The target is a bacterial DUF4261 domain-containing protein.

Target sequence: PVFNWIWFGLYRTEKGISGYTYGMECFGKDELEIIDADAQPSDVRDFLSSLASYVLEYDVTLHDGETIGFSADEKHSIVRSQGVALPDRMTLKISYGIS

Starting minibinder: MKTVKVELTEEEKKEAFALMEEMGNPLLIEGVRGNTIIRIEKSEDGKDVSAEVIYADSMSEKDAINLFVEVLRADLAKVQAQ

Predicted complex (target, then binder):
């Protein structure tokens, strides 16, 4: 099996750029999603890639209702809910650009 | 790190579109494993697809392209088996 690949999907909606991970569940972690970000696709991808790497490398469990930040001015809330791009499972929605 | 643009056959383009459709039909996917990155992106009009592989200096370009094709074919085989 190819369960050591992590995929990042990006799509555009009327409201912005959305992105998600595909493959985190093979490592026992929820998939991550960013919904309708006011940002460039590359910004969303880079953020998801950095967060996914952090979660997998350090075996981090992110919880519904938590906030995370990579700097003093950067806060991201986490909500666990039905996946938007992946409607058959629960995913972690990570706020982007709105804290 | 080195980058190669993979010249996709028409069959490989169909397979890439199918893979993207399996993953929720995004505009772009990027797969990461170790120091290897596979990127597949739809053209602006959505009618074409391009692909590139970013790979370690220790890997040959031929091996990078073969890995791309192998990944593409492995995912299609899983979809067809279901």
């Amino acid at each position: 099996p190819v369960f050591n690949w992590i995929w990042f999907g990006l799509y555009r909606t009327e409201k912005g750029i959305s992105g998600y991970t595909y493959g985190m569940e093979c490592f026992g972690k929820d998939e991550l999603e960013i919904i309708d970000a006011d940002a460039q696709p590359s910004d969303v991808r880079d953020f998801l890639s950095s967060l996914a790497s952090y979660v997998l490398e350090y075996d981090v469990t992110l919880h519904d209702g938590e906030t995370i930040g990579f700097s003093a001015d950067e806060k991201h809330s986490i909500v666990r809910s039905q996946g938007v791009a992946l409607p058959d499972r629960m995913t972690l929605k990570i706020s982007y650009g709105i804290s | 790190m080195k980058t190669v643009k993979v010249e996709l056959t028409e069959e490989e383009k169909k397979e890439a579109f199918a893979l993207m459709e399996e993953m929720g039909n995004p505009l772009l996917i990027e797969g990461v494993r170790g120091n290897t990155i596979i990127r597949i992106e739809k053209s602006e009009d959505g009618k074409d697809v391009s692909a590139e592989v970013i790979y370690a200096d220790s890997m040959s370009e031929k091996d990078a392209i073969n890995l791309f094709v192998e990944v593409l074919r492995a995912d299609l085989a899983k979809v067809q088996a279901q």

Nothing here has been tested in the laboratory: the structures and all effects on binding are computed predictions.

## Design 1: D75T

What does D75T do in the binder's second helix?

Result: It gives a better predicted binder and becomes the running best. D75 only grazes the target's V2 and W7, whereas T75 packs against W7. Elsewhere, binder V79 gains contact with target Y22, and binder L67 leaves target W5. An uncharged side chain probably suits the tryptophan ring better than a carboxylate, which is costly to shield from water.

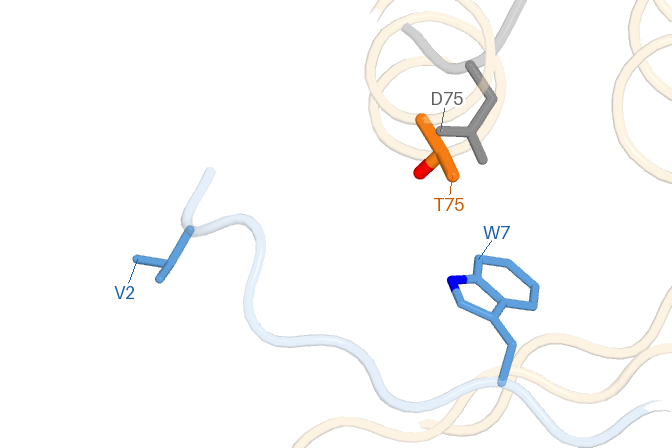
D75T near target V2 and W7, with the old side chain gray, the new one orange and target residues blue. Throughout, dashed lines are the polar contacts of just the one model drawn; the text counts only contacts that most of the models share.

## Design 2: L28E

How does the binder's second strand respond to L28E?

Result: Predicted binding is about the same, so L28 stays. Both residues pack against target L10 and form backbone hydrogen bonding with it. Glutamate adds a salt bridge to target R45, with no evident benefit.

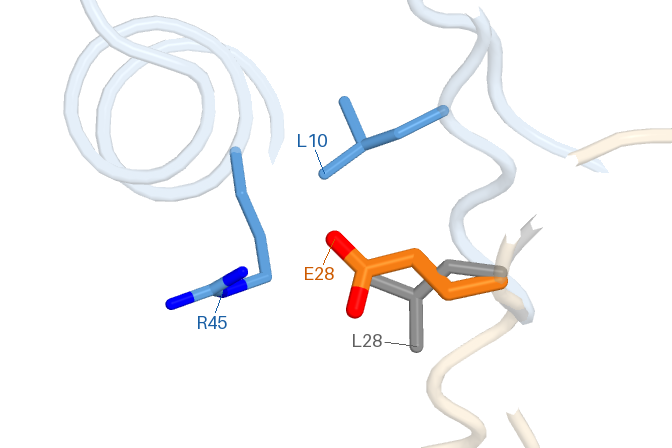
L28E with target L10 and R45.

## Design 3: E22G

What follows from E22G in the binder's first helix?

Result: This is a better predicted binder and the new running best. Glutamate and glycine alike hardly reach target Y22, so direct contacts do not explain the gain. Binder R39 no longer sits close to target R45, which may ease repulsion between their positive charges.

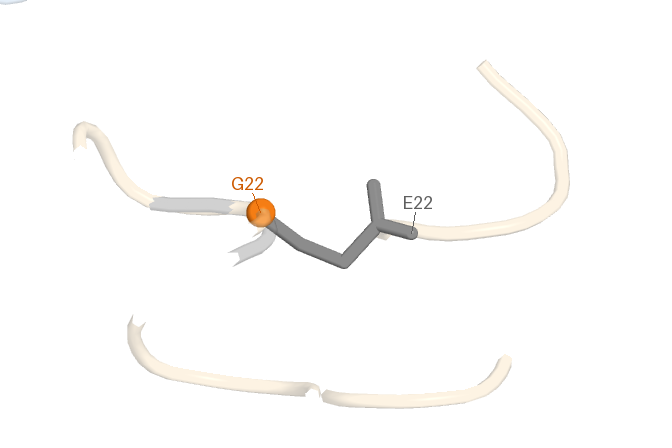
E22G, with no target residue near enough to draw.

## Design 4: M23Y

What happens with M23Y, also in the first helix?

Result: The design is a far poorer predicted binder, and M23 is kept. Tyrosine retains methionine's packing on target W7 and Y22 and the backbone hydrogen bond to target Y20. However, binder V79 loses target Y22, and binder R39 again approaches target R45. A rigid ring may crowd a space that flexible methionine fits.

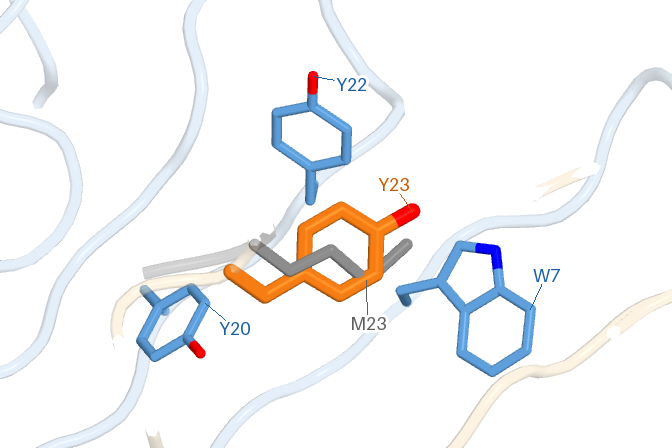
M23Y among target W7, Y20 and Y22.

## Design 5: L28E

How does L28E fare now that the binder carries G22?

Result: The prediction hardly moves, and the running best stands. Glutamate preserves leucine's backbone pairing and packing with target L10, this time without a salt bridge.

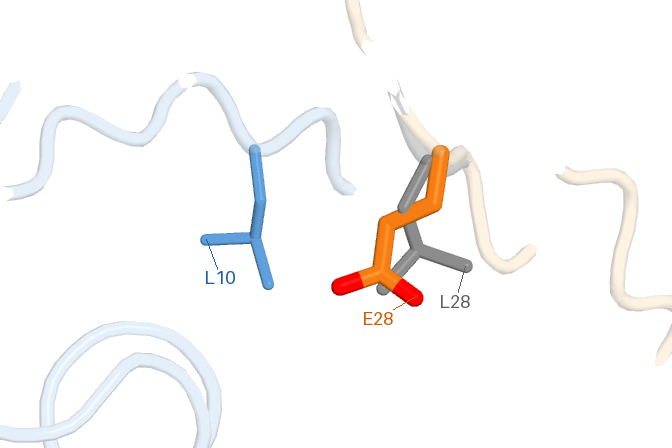
L28E beside target L10.

## Design 6: R33Q

Does R33Q, farther along the second strand, make a difference?

Result: It is a comparable predicted binder and is not adopted. Like arginine, glutamine packs on target W5 and hydrogen-bonds to the backbone of target P1, but it loses contact with target N4. Neither that contact nor the positive charge appears necessary.

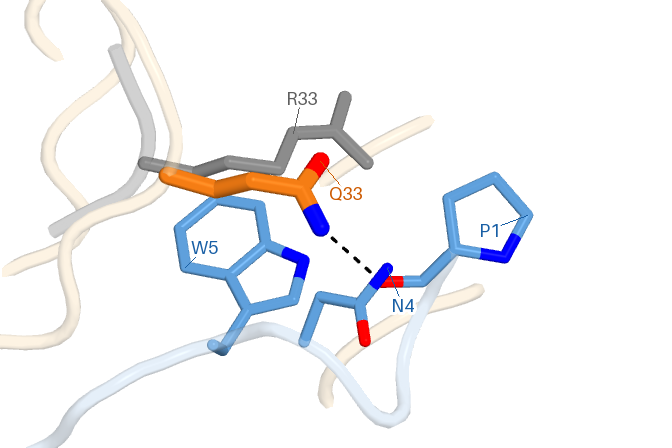
R33Q with target P1, N4 and W5.

## Design 7: E30G

What is the effect of E30G in the middle of that strand?

Result: A far poorer predicted binder emerges, so E30 remains. Backbone hydrogen bonding with target F8 survives, but the packing and salt bridge with target R45 vanish, and binder R39 lies near that arginine. Losing the side chain probably uncovers this patch, and glycine's flexibility may also loosen the strand.

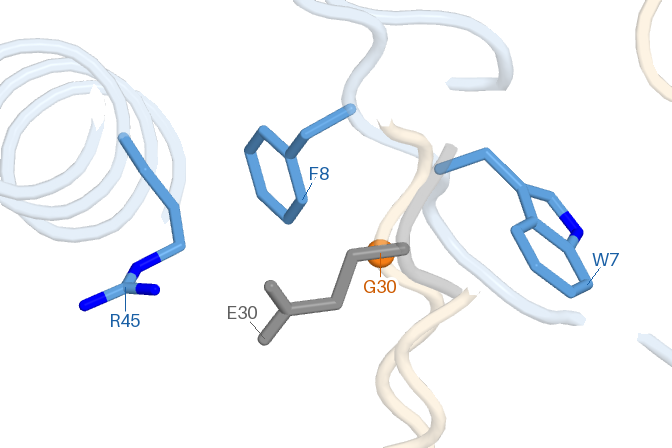
E30G with target W7, F8 and R45.

## Design 8: P26I

What comes of P26I in the loop before the second strand?

Result: It makes a far poorer predicted binder and is discarded. Proline rests on target G9 and Y20, while isoleucine rests on G9, L10 and Y11. Binder L27, L28 and E30 gain packing on target R12, R45 and F8, respectively. But binder M23 stops packing on target W7 and Y22, and binder I38 also loses W7. Proline's ring seems to hold the loop in a shape that seats these hydrophobic side chains.

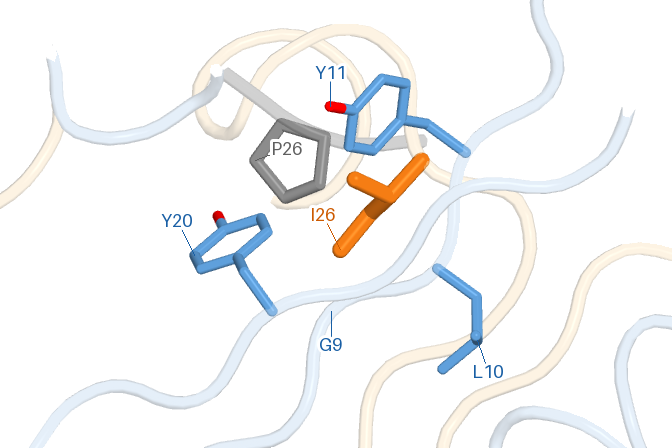
P26I with target G9, L10, Y11 and Y20.

## Design 9: L28T

How does the smaller, polar side chain of L28T perform?

Result: This predicted binder is level with the running best, which is retained. Threonine keeps the backbone pairing with target L10 but not the packing, and binder E30 stops packing on target R45. The backbone seems to be what counts at position 28.

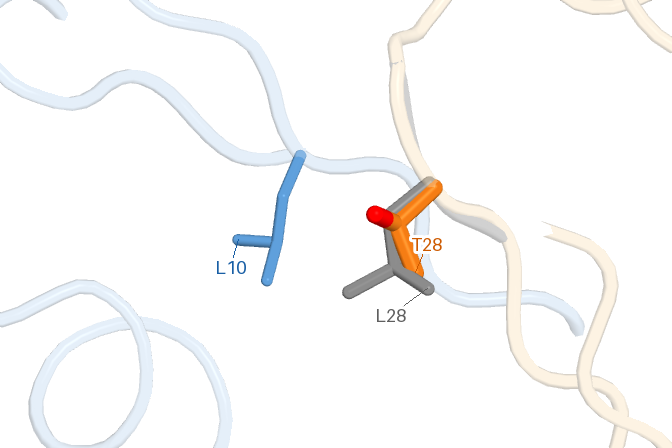
L28T next to target L10.

## Design 10: T75D

What if T75D restores the original aspartate?

Result: The reversal is a poorer predicted binder, and T75 stays. Aspartate here packs on target W7, as threonine does, and even hydrogen-bonds to it. Binder L67 regains target W5, while binder R39 nears target R45. Touching W7 is evidently not enough, and both comparisons suggest that a negative charge is unwelcome here.

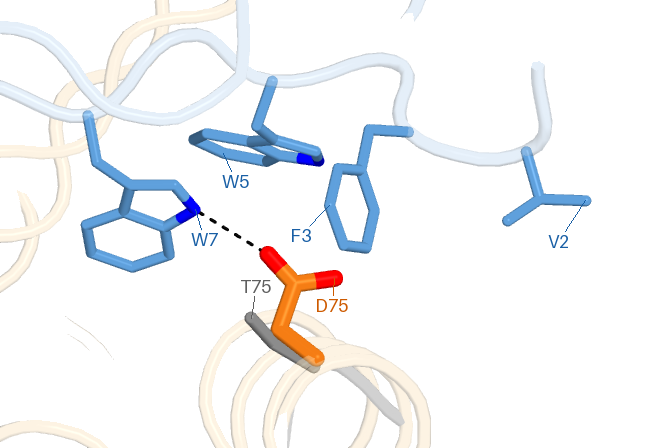
T75D with target V2, F3, W5 and W7.

## Design 11: L27D

What does L27D do at the start of the second strand?

Result: It yields a better predicted binder, which takes over as the running best. Leucine offers only backbone pairing with target L10. Aspartate keeps that, packs on target Y11 and hydrogen-bonds to the backbone of target R12. A polar group that can accept hydrogen bonds probably secures this end of the strand.

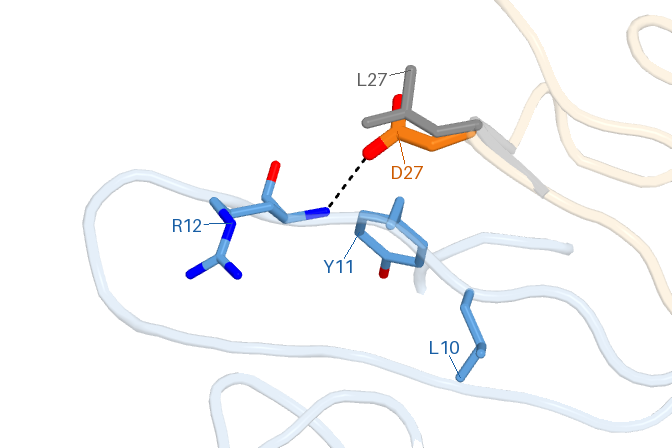
L27D with target L10, Y11 and R12.

## Design 12: R33E

Does reversing a charge with R33E matter?

Result: Predicted binding is essentially unchanged, and R33 is retained. Both side chains pack on target N4 and W5. Together with the glutamine replacement, this suggests that the stem of the side chain matters more than the charge at its tip.

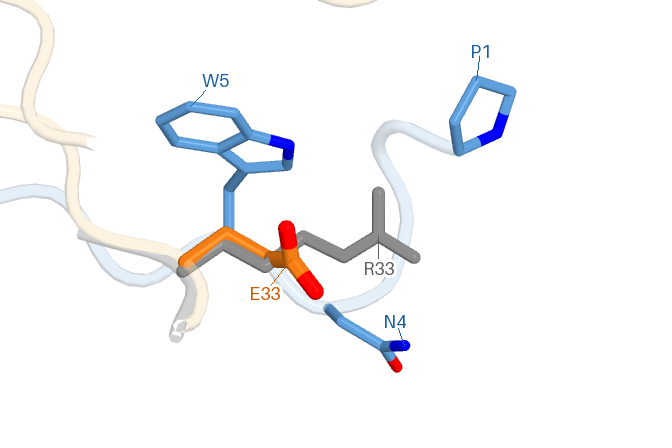
R33E with target P1, N4 and W5.

## Design 13: N25G

What about N25G, in the loop after the first helix?

Result: It is neither a better nor a poorer predicted binder, and N25 stays. Both residues merely brush target Y20, so there is little interaction to lose.

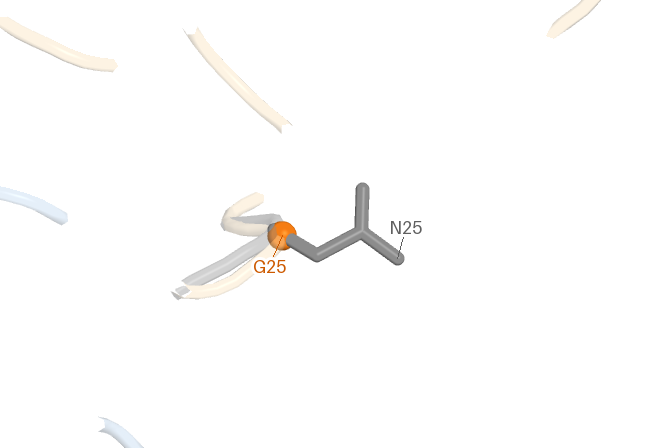
N25G, with no target residue within drawing range.

## Design 14: L28E

How does L28E behave with D27 as its neighbor?

Result: Once more it is a similar predicted binder, and it is set aside. In this background leucine has only backbone pairing with target L10, and glutamate adds packing there. Binder R39 also comes close to target R45, so that approach does not always carry a penalty.

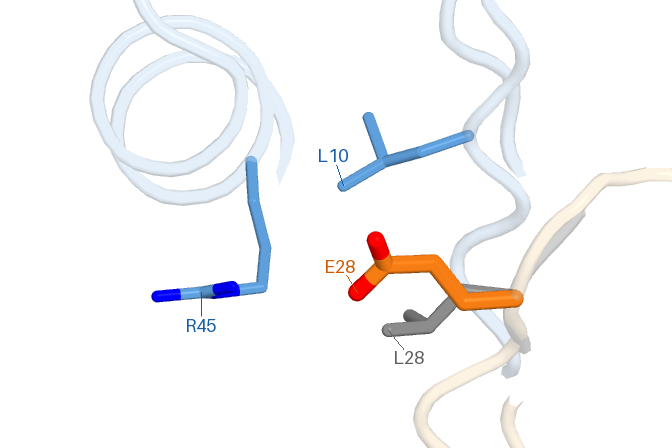
L28E alongside target L10 and R45.

## Design 15: D27E

What does lengthening the acidic side chain with D27E do?

Result: The two are about equal as predicted binders, so D27 remains. Glutamate keeps the contacts with target L10 and Y11, and trades the hydrogen bond to target R12's backbone for a salt bridge with that residue. Either way of engaging R12 seems to serve.

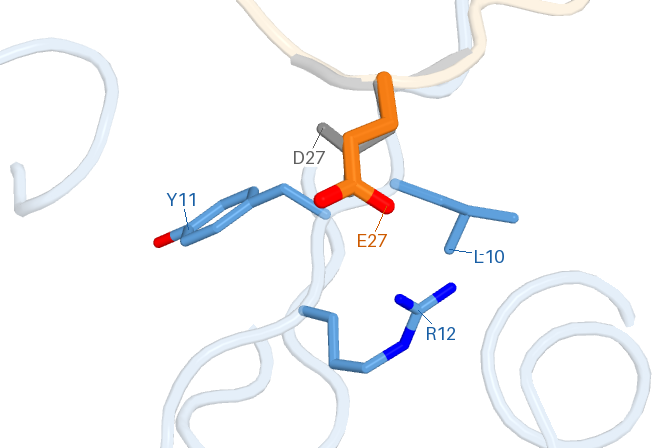
D27E with target L10, Y11 and R12.

## Design 16: E30W

How does the bulky ring of E30W affect the design?

Result: It is a comparable predicted binder and is not carried forward. Tryptophan cannot form the salt bridge with target R45, but it keeps the backbone pairing with target F8 and packs on F8, L10 and R45. Binder V32 loses its packing on F8. Broader nonpolar contact may offset the missing charge.

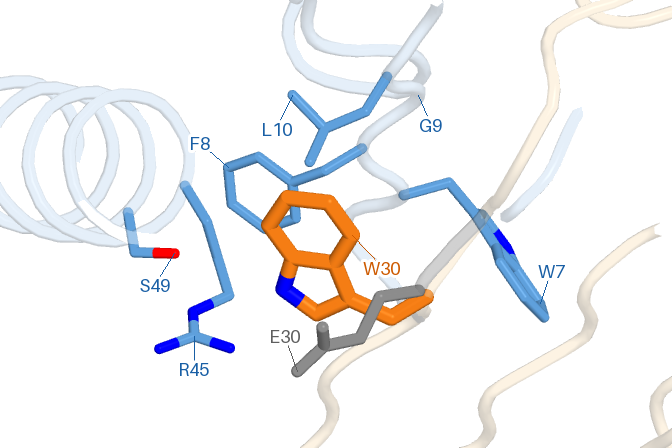
E30W with nearby target residues, including F8, L10 and R45.

## Design 17: A74D

What happens when A74D adds a charge to the second helix?

Result: Little changes in the prediction, and A74 is kept. Alanine packs on target V2, whereas aspartate makes no lasting target contact. That small contact appears dispensable.

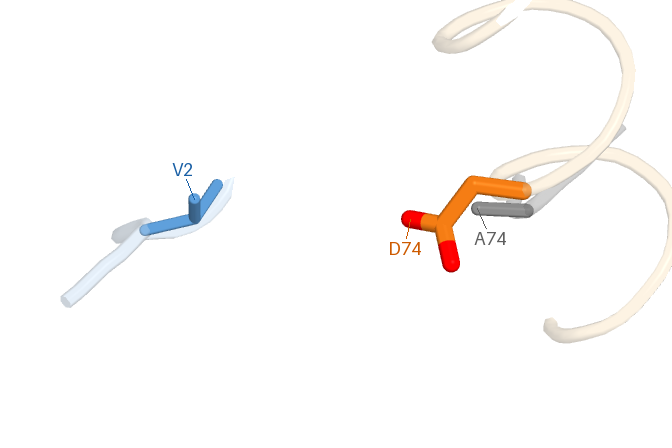
A74D near target V2.

## Design 18: E30M

Where does E30M leave the design?

Result: As a predicted binder it is on a par with the running best, which stands. Methionine keeps the backbone pairing with target F8 and the packing on target R45, without a salt bridge. Since glutamate, tryptophan and methionine all serve and glycine does not, a substantial side chain seems more important than charge.

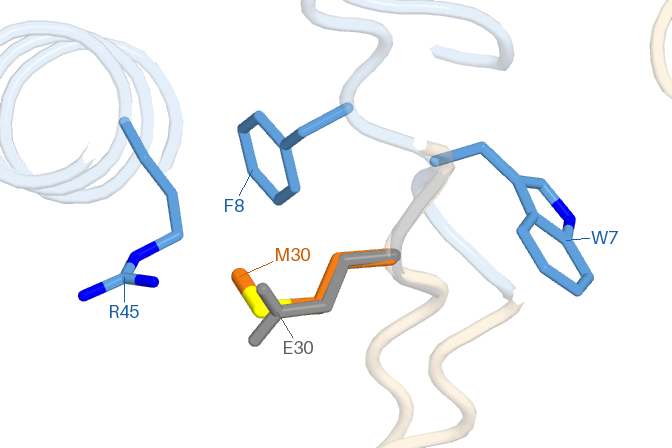
E30M with target W7, F8 and R45.

## Design 19: V32Y

What does V32Y change in the second strand?

Result: Predicted binding stays much as it is, and V32 is retained. Both residues pair through the backbone with target I6 and pack on target F8. There appears to be room for a ring, but no reward for it.

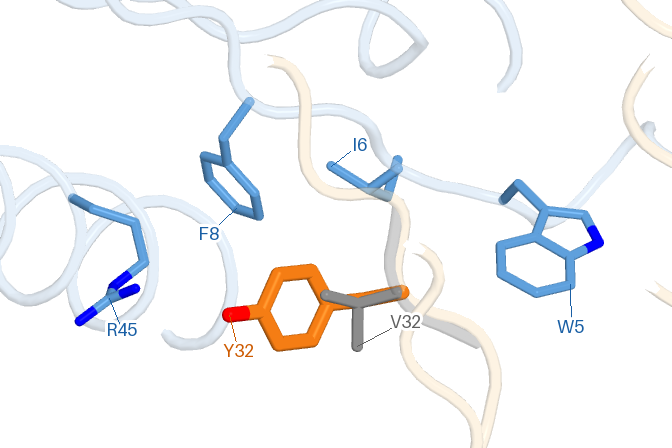
V32Y with target W5, I6, F8 and R45.

## What the target wants

The overall best is design 11, carrying D75T+E22G+L27D. It is a far better predicted binder than the starting design, with a confidently modelled interface.

Final sequence: MKTVKVELTEEEKKEAFALMEGMGNPDLIEGVRGNTIIRIEKSEDGKDVSAEVIYADSMSEKDAINLFVEVLRATLAKVQAQ

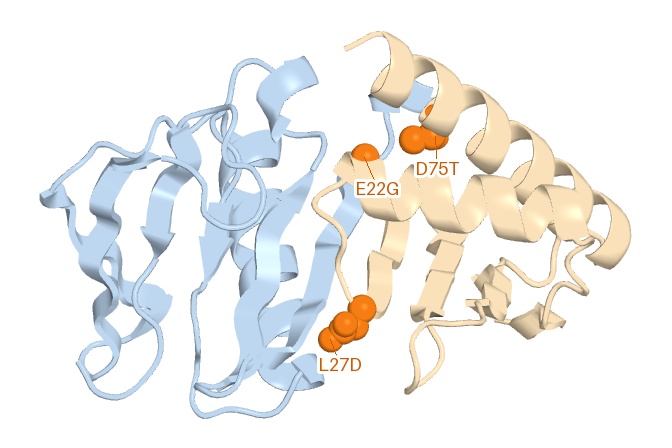
The final complex, with the target pale blue, the binder pale orange and the side chains that differ from the start as orange spheres.

The predictions favor a binder strand that pairs through its backbone with target I6, F8 and L10, using binder positions 32, 30, 28 and 27. Beside it, hydrophobic side chains cover the target's aromatic residues: binder M23, I29, I38 and V71 meet W7, binder I38 and V71 meet W5, and binder M23 and V79 meet Y22. Of these binder positions, only 23 is tested by replacement.

Within the binder, the predictions favor flexible methionine at 23, proline at 26, an acidic residue at 27 to engage target R12, a sizeable side chain at 30 to lie against target R45, and uncharged threonine at 75 against target W7. Glycine is preferred to glutamate at 22, for unclear reasons. Positions 25, 28, 32, 33 and 74 tolerate the replacements tried, and an extra salt bridge does not by itself improve predicted binding. The choices to avoid are tyrosine at 23, isoleucine at 26, glycine at 30 and aspartate at 75.